The starting design is a 93-residue helical minibinder directed at stage III sporulation protein D from Eubacteriales.

Target sequence: MERNIERILREARYVLENKCTVREGAKKFGVSKSTFHADITYKLKDVDKETYEKVQRLMDYHFSIRHLRGGEATKRKYKQSKTPV

Starting sequence: EDEWEEAVDIVEEEAEEDEMEFLTDLAALAWRIFKSIPKVKNFGIARSVIDRMQKLLKEQEKKADKKDKDLQEIFKVQKKDLKELRKNLKKAE

Predicted starting complex, target first:
Amino acid sequence: MERNIERILREARYVLENKCTVREGAKKFGVSKSTFHADITYKLKDVDKETYEKVQRLMDYHFSIRHLRGGEATKRKYKQSKTPV
Amino acid sequence: EDEWEEAVDIVEEEAEEDEMEFLTDLAALAWRIFKSIPKVKNFGIARSVIDRMQKLLKEQEKKADKKDKDLQEIFKVQKKDLKELRKNLKKAE
């Protein structure tokens, strides 16, 4: 039995299907945030490079929308209504 | 490439707020730059952005929990990835 390969693949599938954050995924799978991050990044790359690329594209998409509008932390720092003349 | 400077500013702010968001977004930016290397027109800006990313990663590593082995490996892998990204940029130049 491969030690964590099945867990890594289940975590990656869950991320792709639910578009969850590392914090949310770690809670779902009962692992630390560091473990979940490692599982869906560098460990996944060694397990299934094609799935890894899909996860990376999703992370890039999430980063992009935080720039534009969607990220709460980014939005709090860039709100135009808070920039008076 | 101008977008990359703004992106790294955001990653820098995240370094002070949320370690996992910082690591996630730094990796996403590195991946975006990697995919864009064939289209780079201003290598000075690209190098500067990568240098800032490397600096931020090293600074965050100093603050990271040394007893968290998965976290330590994340930093090790991301440092290696940024070095390779810089080498790929230089090779394309």
């Amino acid at each position: 039995m491969e030690r964590n390969i099945e867990r890594i693949l289940r975590e990656a599938r869950y991320v792709l299907e639910n578009k969850c954050t590392v914090r949310e995924g770690a809670k779902k799978f009962g692992v630390s945030k560091s473990t979940f991050h490692a599982d869906i990044t560098y460990k996944l790359k060694d397990v299934d490079k094609e799935t890894y690329e899909k996860v990376q594209r999703l992370m890039d998409y999430h980063f992009s929308i935080r720039h534009l509008r969607g990220g709460e932390a980014t939005k709090r720092k860039y709100k135009q209504s808070k920039t008076p003349v | 490439e101008d977008e990359w400077e703004e992106a790294v500013d955001i990653v820098e702010e995240e370094a002070e707020e949320d370690e996992m968001e910082f690591l996630t977004d730094l990796a996403a930016l590195a991946w975006r730059i990697f995919k864009s290397i064939p289209k780079v027109k201003n290598f000075g800006i690209a190098r500067s952005v990568i240098d800032r990313m490397q600096k931020l990663l090293k600074e965050q590593e100093k603050k990271a929990d040394k007893k968290d082995k998965d976290l330590q490996e994340i930093f090790k892998v991301q440092k290696k990835d940024l070095k390779e990204l810089r080498k790929n940029l230089k090779k394309a130049e």

Binder helices 1 and 2 lie against the target's Met59, Asp60, Phe63 and Arg66. The start of helix 2 joins helix 4 on a second target patch, around Ser34, His37 and Tyr42. Every structure and binding outcome here is computed, and none is measured. Each variant is built on the current lead, initially the starting design, and compared with it.

The first variant combines T24Y and I74Q. Binder Thr24 rests on target Met59, and Ile74 on target Ser34, His37 and Ala38. It comes out far behind in the prediction, with no reliable binding pose. Added bulk at one contact or an amide at the other could be responsible.

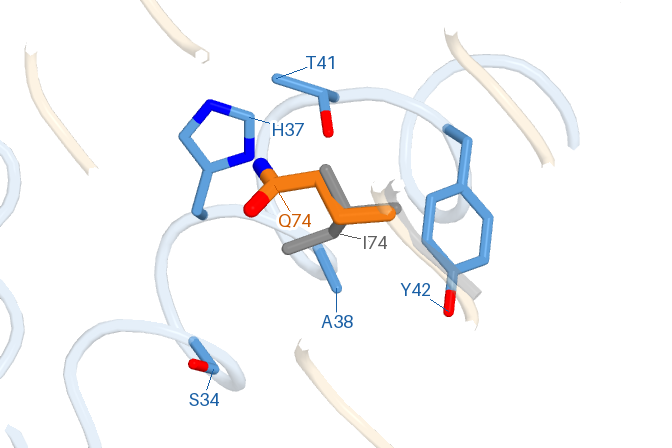
I74Q overlaid on the earlier pose near target Ser34, His37 and Ala38, with the old side chain gray, the new one orange and target residues blue. Dashes in these pictures mark polar contacts in a single prediction; the text counts only contacts that most of the models share.

Next come D25W and I74M. Binder Asp25 touches target Phe63 and forms a salt bridge with Arg66, while Ile74 covers the His37 patch. Binding is predicted to be much weaker. Trp25 lies against target His62, Phe63 and Arg66, and Met74 extends to Tyr42. However, binder residues 21 and 25 lose their salt bridges to Arg66, which the broader packing may not repay.

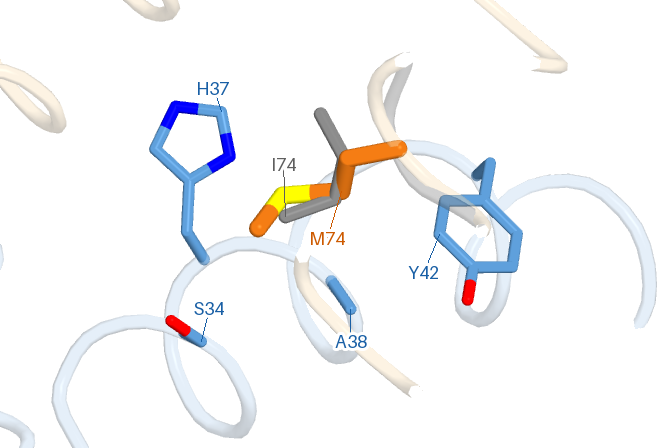
I74M beside target Ser34, His37, Ala38 and Tyr42.

R32Y and I74W replace the binder arginine that pairs with target Asp60 and hydrogen-bonds to Ser64, and the isoleucine over Ala38. The pair is predicted to be very harmful. No dependable pose emerges, perhaps because a charge pair is lost or the tryptophan is too large.

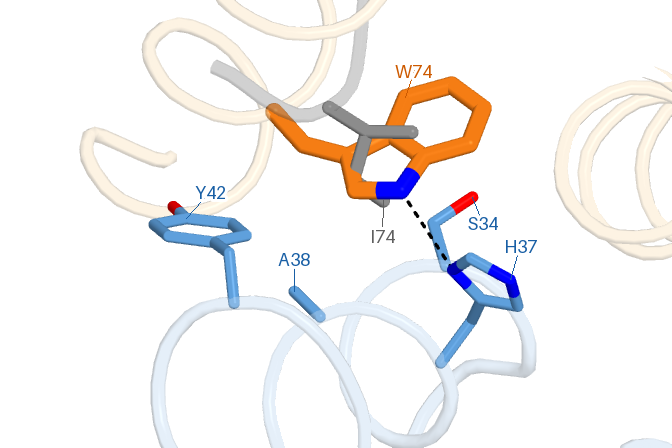
I74W among target Ser34, His37, Ala38 and Tyr42.

A7R and D25L alter binder residues that both touch target Phe63, with Asp25 also bridging to Arg66. This variant is predicted to bind more tightly and becomes the current lead. Arg7 keeps the Phe63 contact and adds a salt bridge to target Asp60, while Leu25 nestles against Phe63 and Arg66. The new charge pair, a more hydrophobic cover for the ring, or both may outweigh the losses, which include binder Arg32's bond to Ser64.

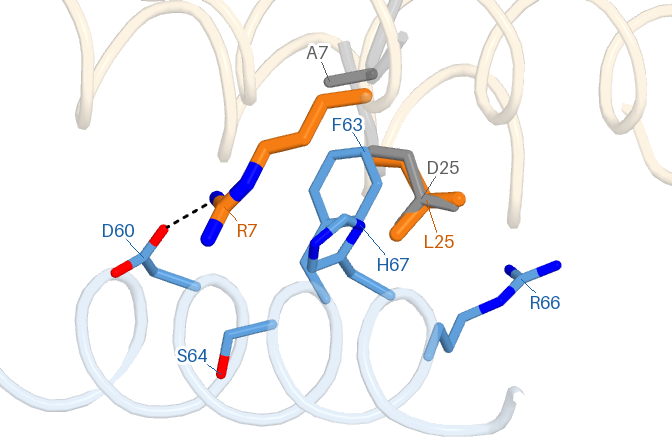
A7R and D25L around target Asp60, Phe63 and Arg66.

E3N changes a binder residue with no lasting target contact, and V11K a valine on target Phe63. The variant comes out behind in the prediction. Lys11 only grazes target Arg66. Binder Arg7 leaves Asp60 and Phe63 for target Arg69, and Ile10 also leaves Phe63, suggesting that helix 1 shifts when its hydrophobic face gains a charge.

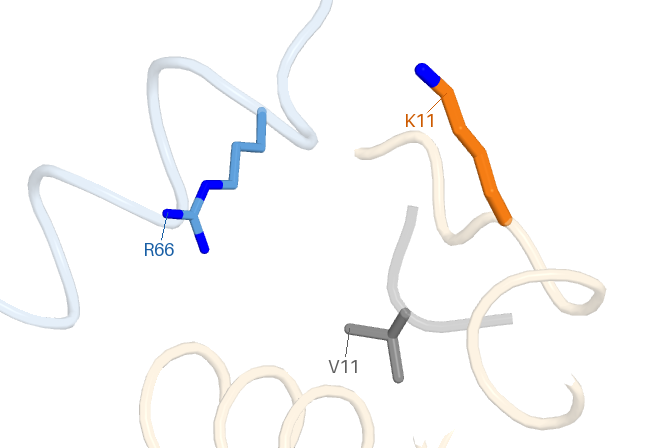
V11K near target Arg66, with the old binder overlaid on the new pose.

In E14I with E73R, binder Glu14 gives up its pairing with target Arg66, and Glu73 is replaced against target Tyr42. The substitutions are predicted to be harmless but bring no gain, so the lead stays. Ile14 hardly reaches Arg66, while Arg73 still leans on Tyr42. That salt bridge seems dispensable, and position 73 may need only a long side chain.

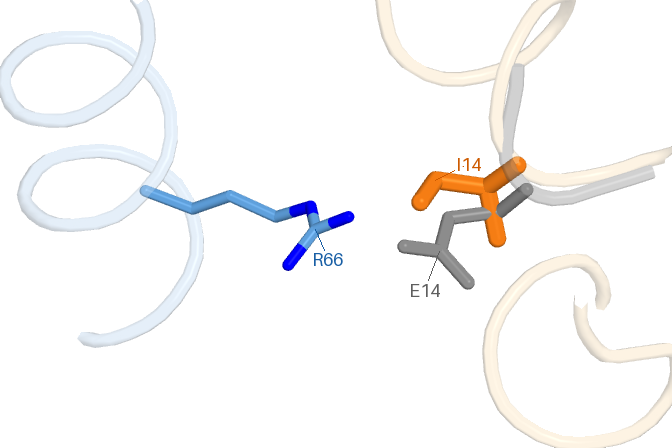
E14I next to target Arg66.

L23F and R32M replace the binder leucine on target His37 and the arginine paired with target Asp60. The prediction puts this variant far behind and cannot place it with confidence. Methionine cannot form the salt bridge, and phenylalanine may crowd His37.

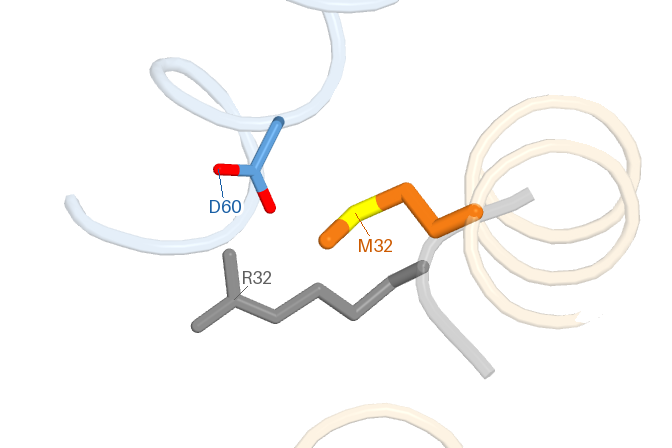
R32M next to target Asp60.

L23T and Q78Y both lie by target His37, which binder Leu23 presses against and Gln78 only brushes. They are predicted to be very harmful. Tyr78 contacts and hydrogen-bonds to His37, but the shorter Thr23 nearly loses touch with it. Polar contacts may be a poor exchange for the leucine's packing.

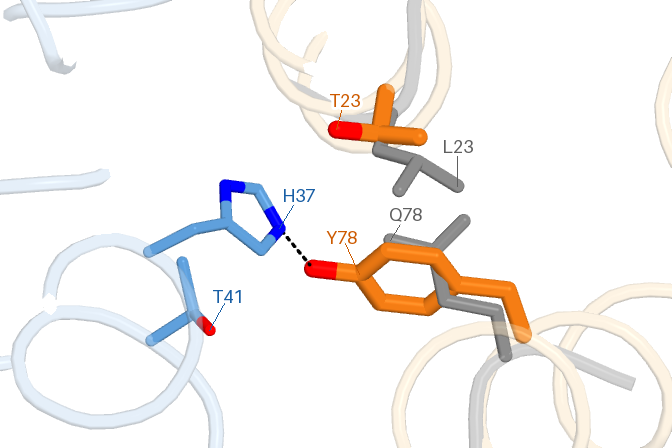
Q78Y and L23T near target His37 and Thr41.

The next variant carries I10W and L71T. Binder Ile10 sits on target Phe63, and Leu71 skims target Ser34. It is predicted to bind far more weakly. Trp10 spans Phe63, Arg66 and His67, binder Glu14 stops packing against Arg66, and Thr71 remains marginal. These contacts do not readily explain so large a drop.

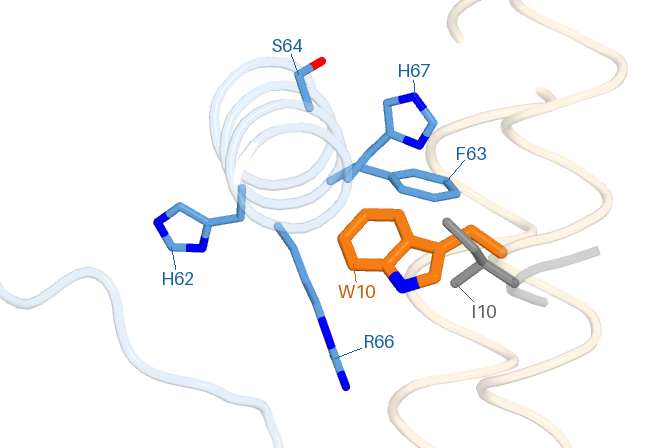
I10W beside target Phe63, Arg66 and His67.

M20H and L23N change the binder methionine lying across target Val22, Lys33, Ser34 and His37, and the leucine on His37. The pair falls well behind in the prediction. His20 hydrogen-bonds to Ser34 but leaves His37, which Asn23 still touches. Burying polar groups in place of hydrophobic ones probably costs more than the bond returns.

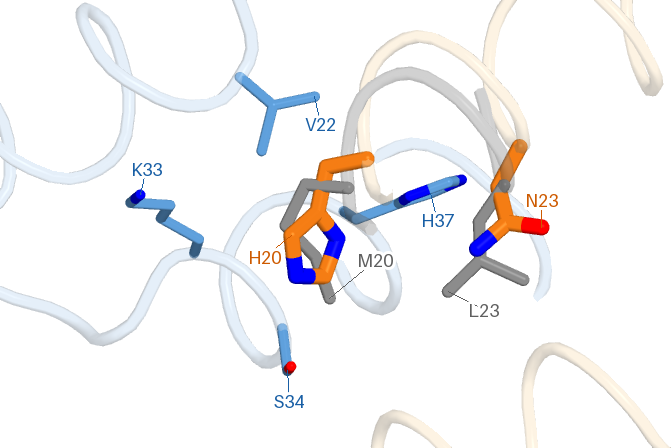
M20H and L23N facing target Val22, Lys33, Ser34 and His37.

E14Q neutralizes the binder's partner for target Arg66, and L23D replaces the leucine on target His37. Predicted binding is much weaker, and no convincing pose is found. Since isoleucine was tolerated at position 14, a charge at the packed position 23 is the likelier cause.

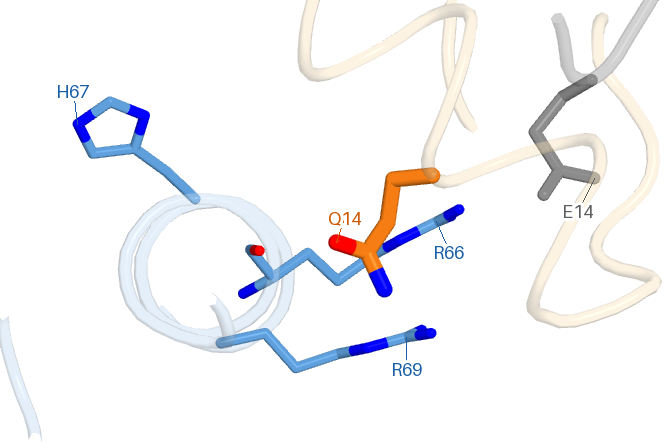
E14Q overlaid on the earlier pose near target Arg66, His67 and Arg69.

L25T and V77L act on binder Leu25, against target Phe63 and Arg66, and Val77, against target Tyr42. This variant comes out far behind in the prediction. Thr25 retains only Phe63, and Leu77 stays on Tyr42 while binder Glu73 loses it. Reduced cover at the first site or crowding at the second could explain the result.

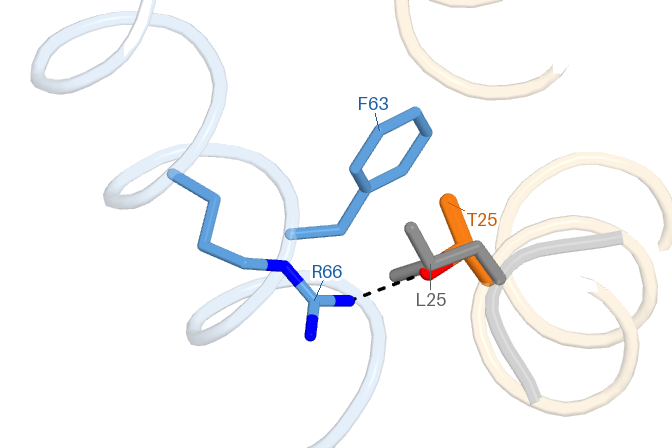
L25T beside target Phe63 and Arg66.

E6P is paired with I74M. Binder Glu6 touches and hydrogen-bonds to target His67, and Ile74 sits on Ser34, His37 and Ala38. The combination is predicted to be very harmful. Pro6 loses His67 and may distort helix 1. Met74 again adds target Tyr42, but its own effect cannot be separated.

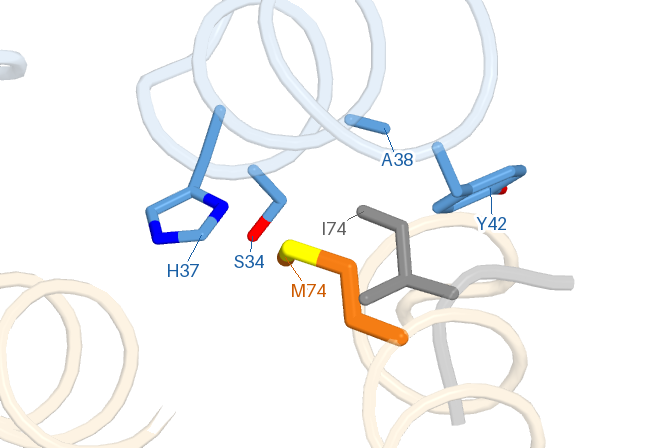
I74M against target Ser34, His37, Ala38 and Tyr42.

E3G and R7Q replace the non-contacting binder Glu3 and the arginine on target Asp60 and Phe63. The prediction is about level, and the lead is unchanged. Gln7 gives up the salt bridge but lies against Phe63 and His67, while binder Ile10 gains Arg66. Packing can apparently stand in for the charge at position 7.

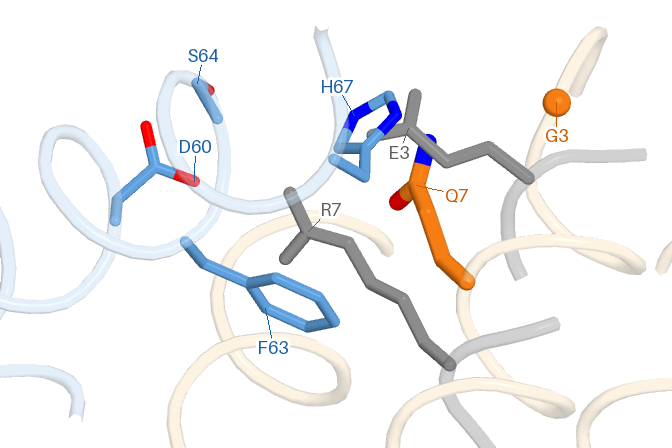
R7Q and E3G, shown with target Asp60, Phe63 and His67.

E3L changes the same free binder position, and M20I the methionine across target Val22, Lys33, Ser34 and His37. Predicted binding is essentially unchanged, and neither is kept. Leu3 makes no lasting contact, and Ile20 holds just Val22 and Lys33, suggesting that a shorter hydrophobic residue suffices.

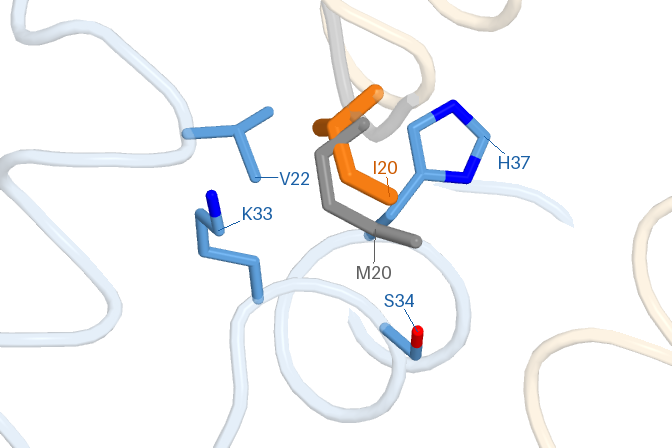
M20I facing target Val22, Lys33, Ser34 and His37.

M20I is then combined with F75Y, replacing that methionine and a binder phenylalanine with no stable target contact. The variant comes out ahead in the prediction and becomes the current lead. Ile20 now reaches target His37 as well as Val22 and Lys33, while Tyr75 stays off the target. The tyrosine might act through the binder's own fold, but the contacts do not settle why this pairing helps.

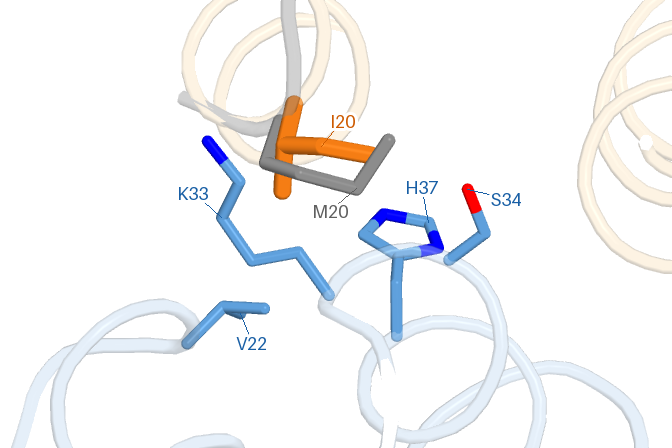
M20I with target Val22, Lys33, Ser34 and His37 around it.

A27P and L29N alter binder residues in light contact with target Gln56 and Phe63, respectively. They are predicted to be very harmful, leaving no trustworthy pose. Proline probably disrupts helix 2, and asparagine may weaken its hydrophobic packing.

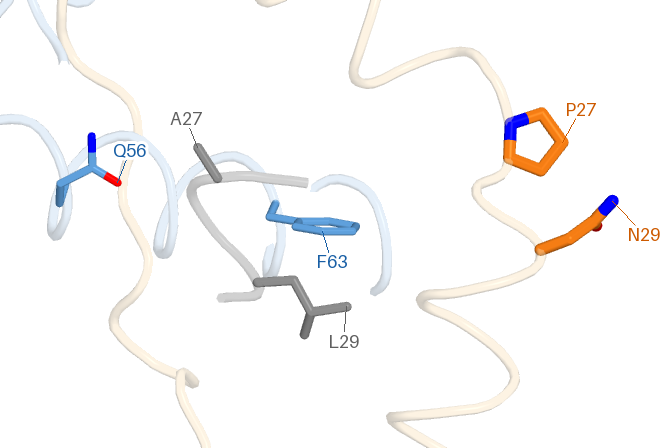
L29N and A27P overlaid on the earlier pose near target Gln56 and Phe63.

E3Q and R32I change binder Glu3, which now grazes target His67, and Arg32, paired with target Asp60. The variant is predicted to bind much more weakly. Gln3 has no lasting contact. Ile32 touches Asp60 without a salt bridge, and binder Trp31 loses both its Asp60 contact and its hydrogen bond to target Glu53. Position 3 has tolerated other changes, so the missing arginine is the likelier cause.

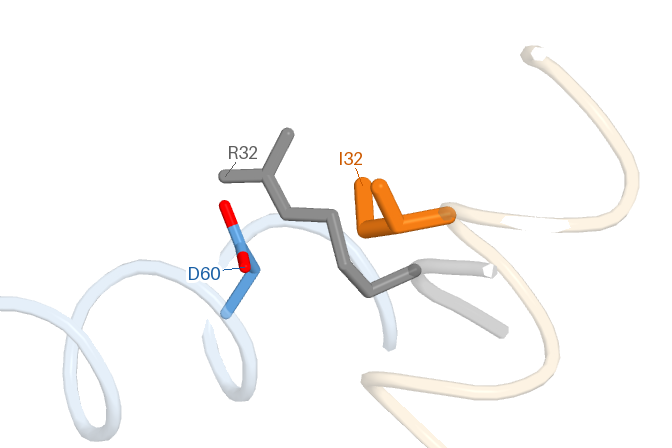
R32I next to target Asp60.

The best design overall carries A7R, M20I, D25L and F75Y. It comes out far ahead of the start in the prediction, with a confidently modelled interface.

Final sequence: EDEWEERVDIVEEEAEEDEIEFLTLLAALAWRIFKSIPKVKNFGIARSVIDRMQKLLKEQEKKADKKDKDLQEIYKVQKKDLKELRKNLKKAE

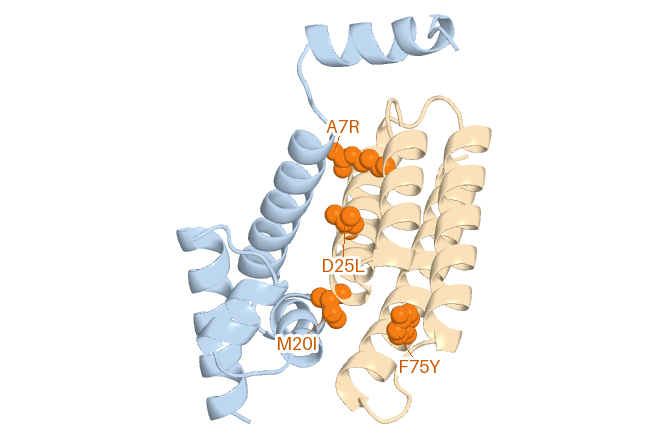
The final complex, with the target pale blue, the binder pale orange and the side chains that differ from the start as orange spheres.

The predictions favor hydrophobic cover on two target patches. Around target Phe63, that means medium-sized aliphatic residues at binder positions 10, 11 and 25, with arginine or glutamine at 7. Around target His37 and Tyr42, it means isoleucine or methionine at binder position 20, along with Leu23, Ile74 and Val77. Binder Thr24 and Ala28 supply small side chains against target Met59.

Among the polar contacts, binder Arg32 on target Asp60 looks most worth keeping, with Trp31 beside it. The final model also pairs binder Lys35 with target Glu53 and Asp70 with target Lys43, though neither position was varied. Binder positions 3, 14 and 73 appear more forgiving.

The predictions disfavor helix prolines, polar or charged replacements at binder positions 11, 20 and 23, and large aromatics at tight contacts, even when they touch more of the target. Every variant that replaced binder Leu23, Arg32 or Ile74 fell far behind, but substitutions always came in pairs, so each position's role remains an inference.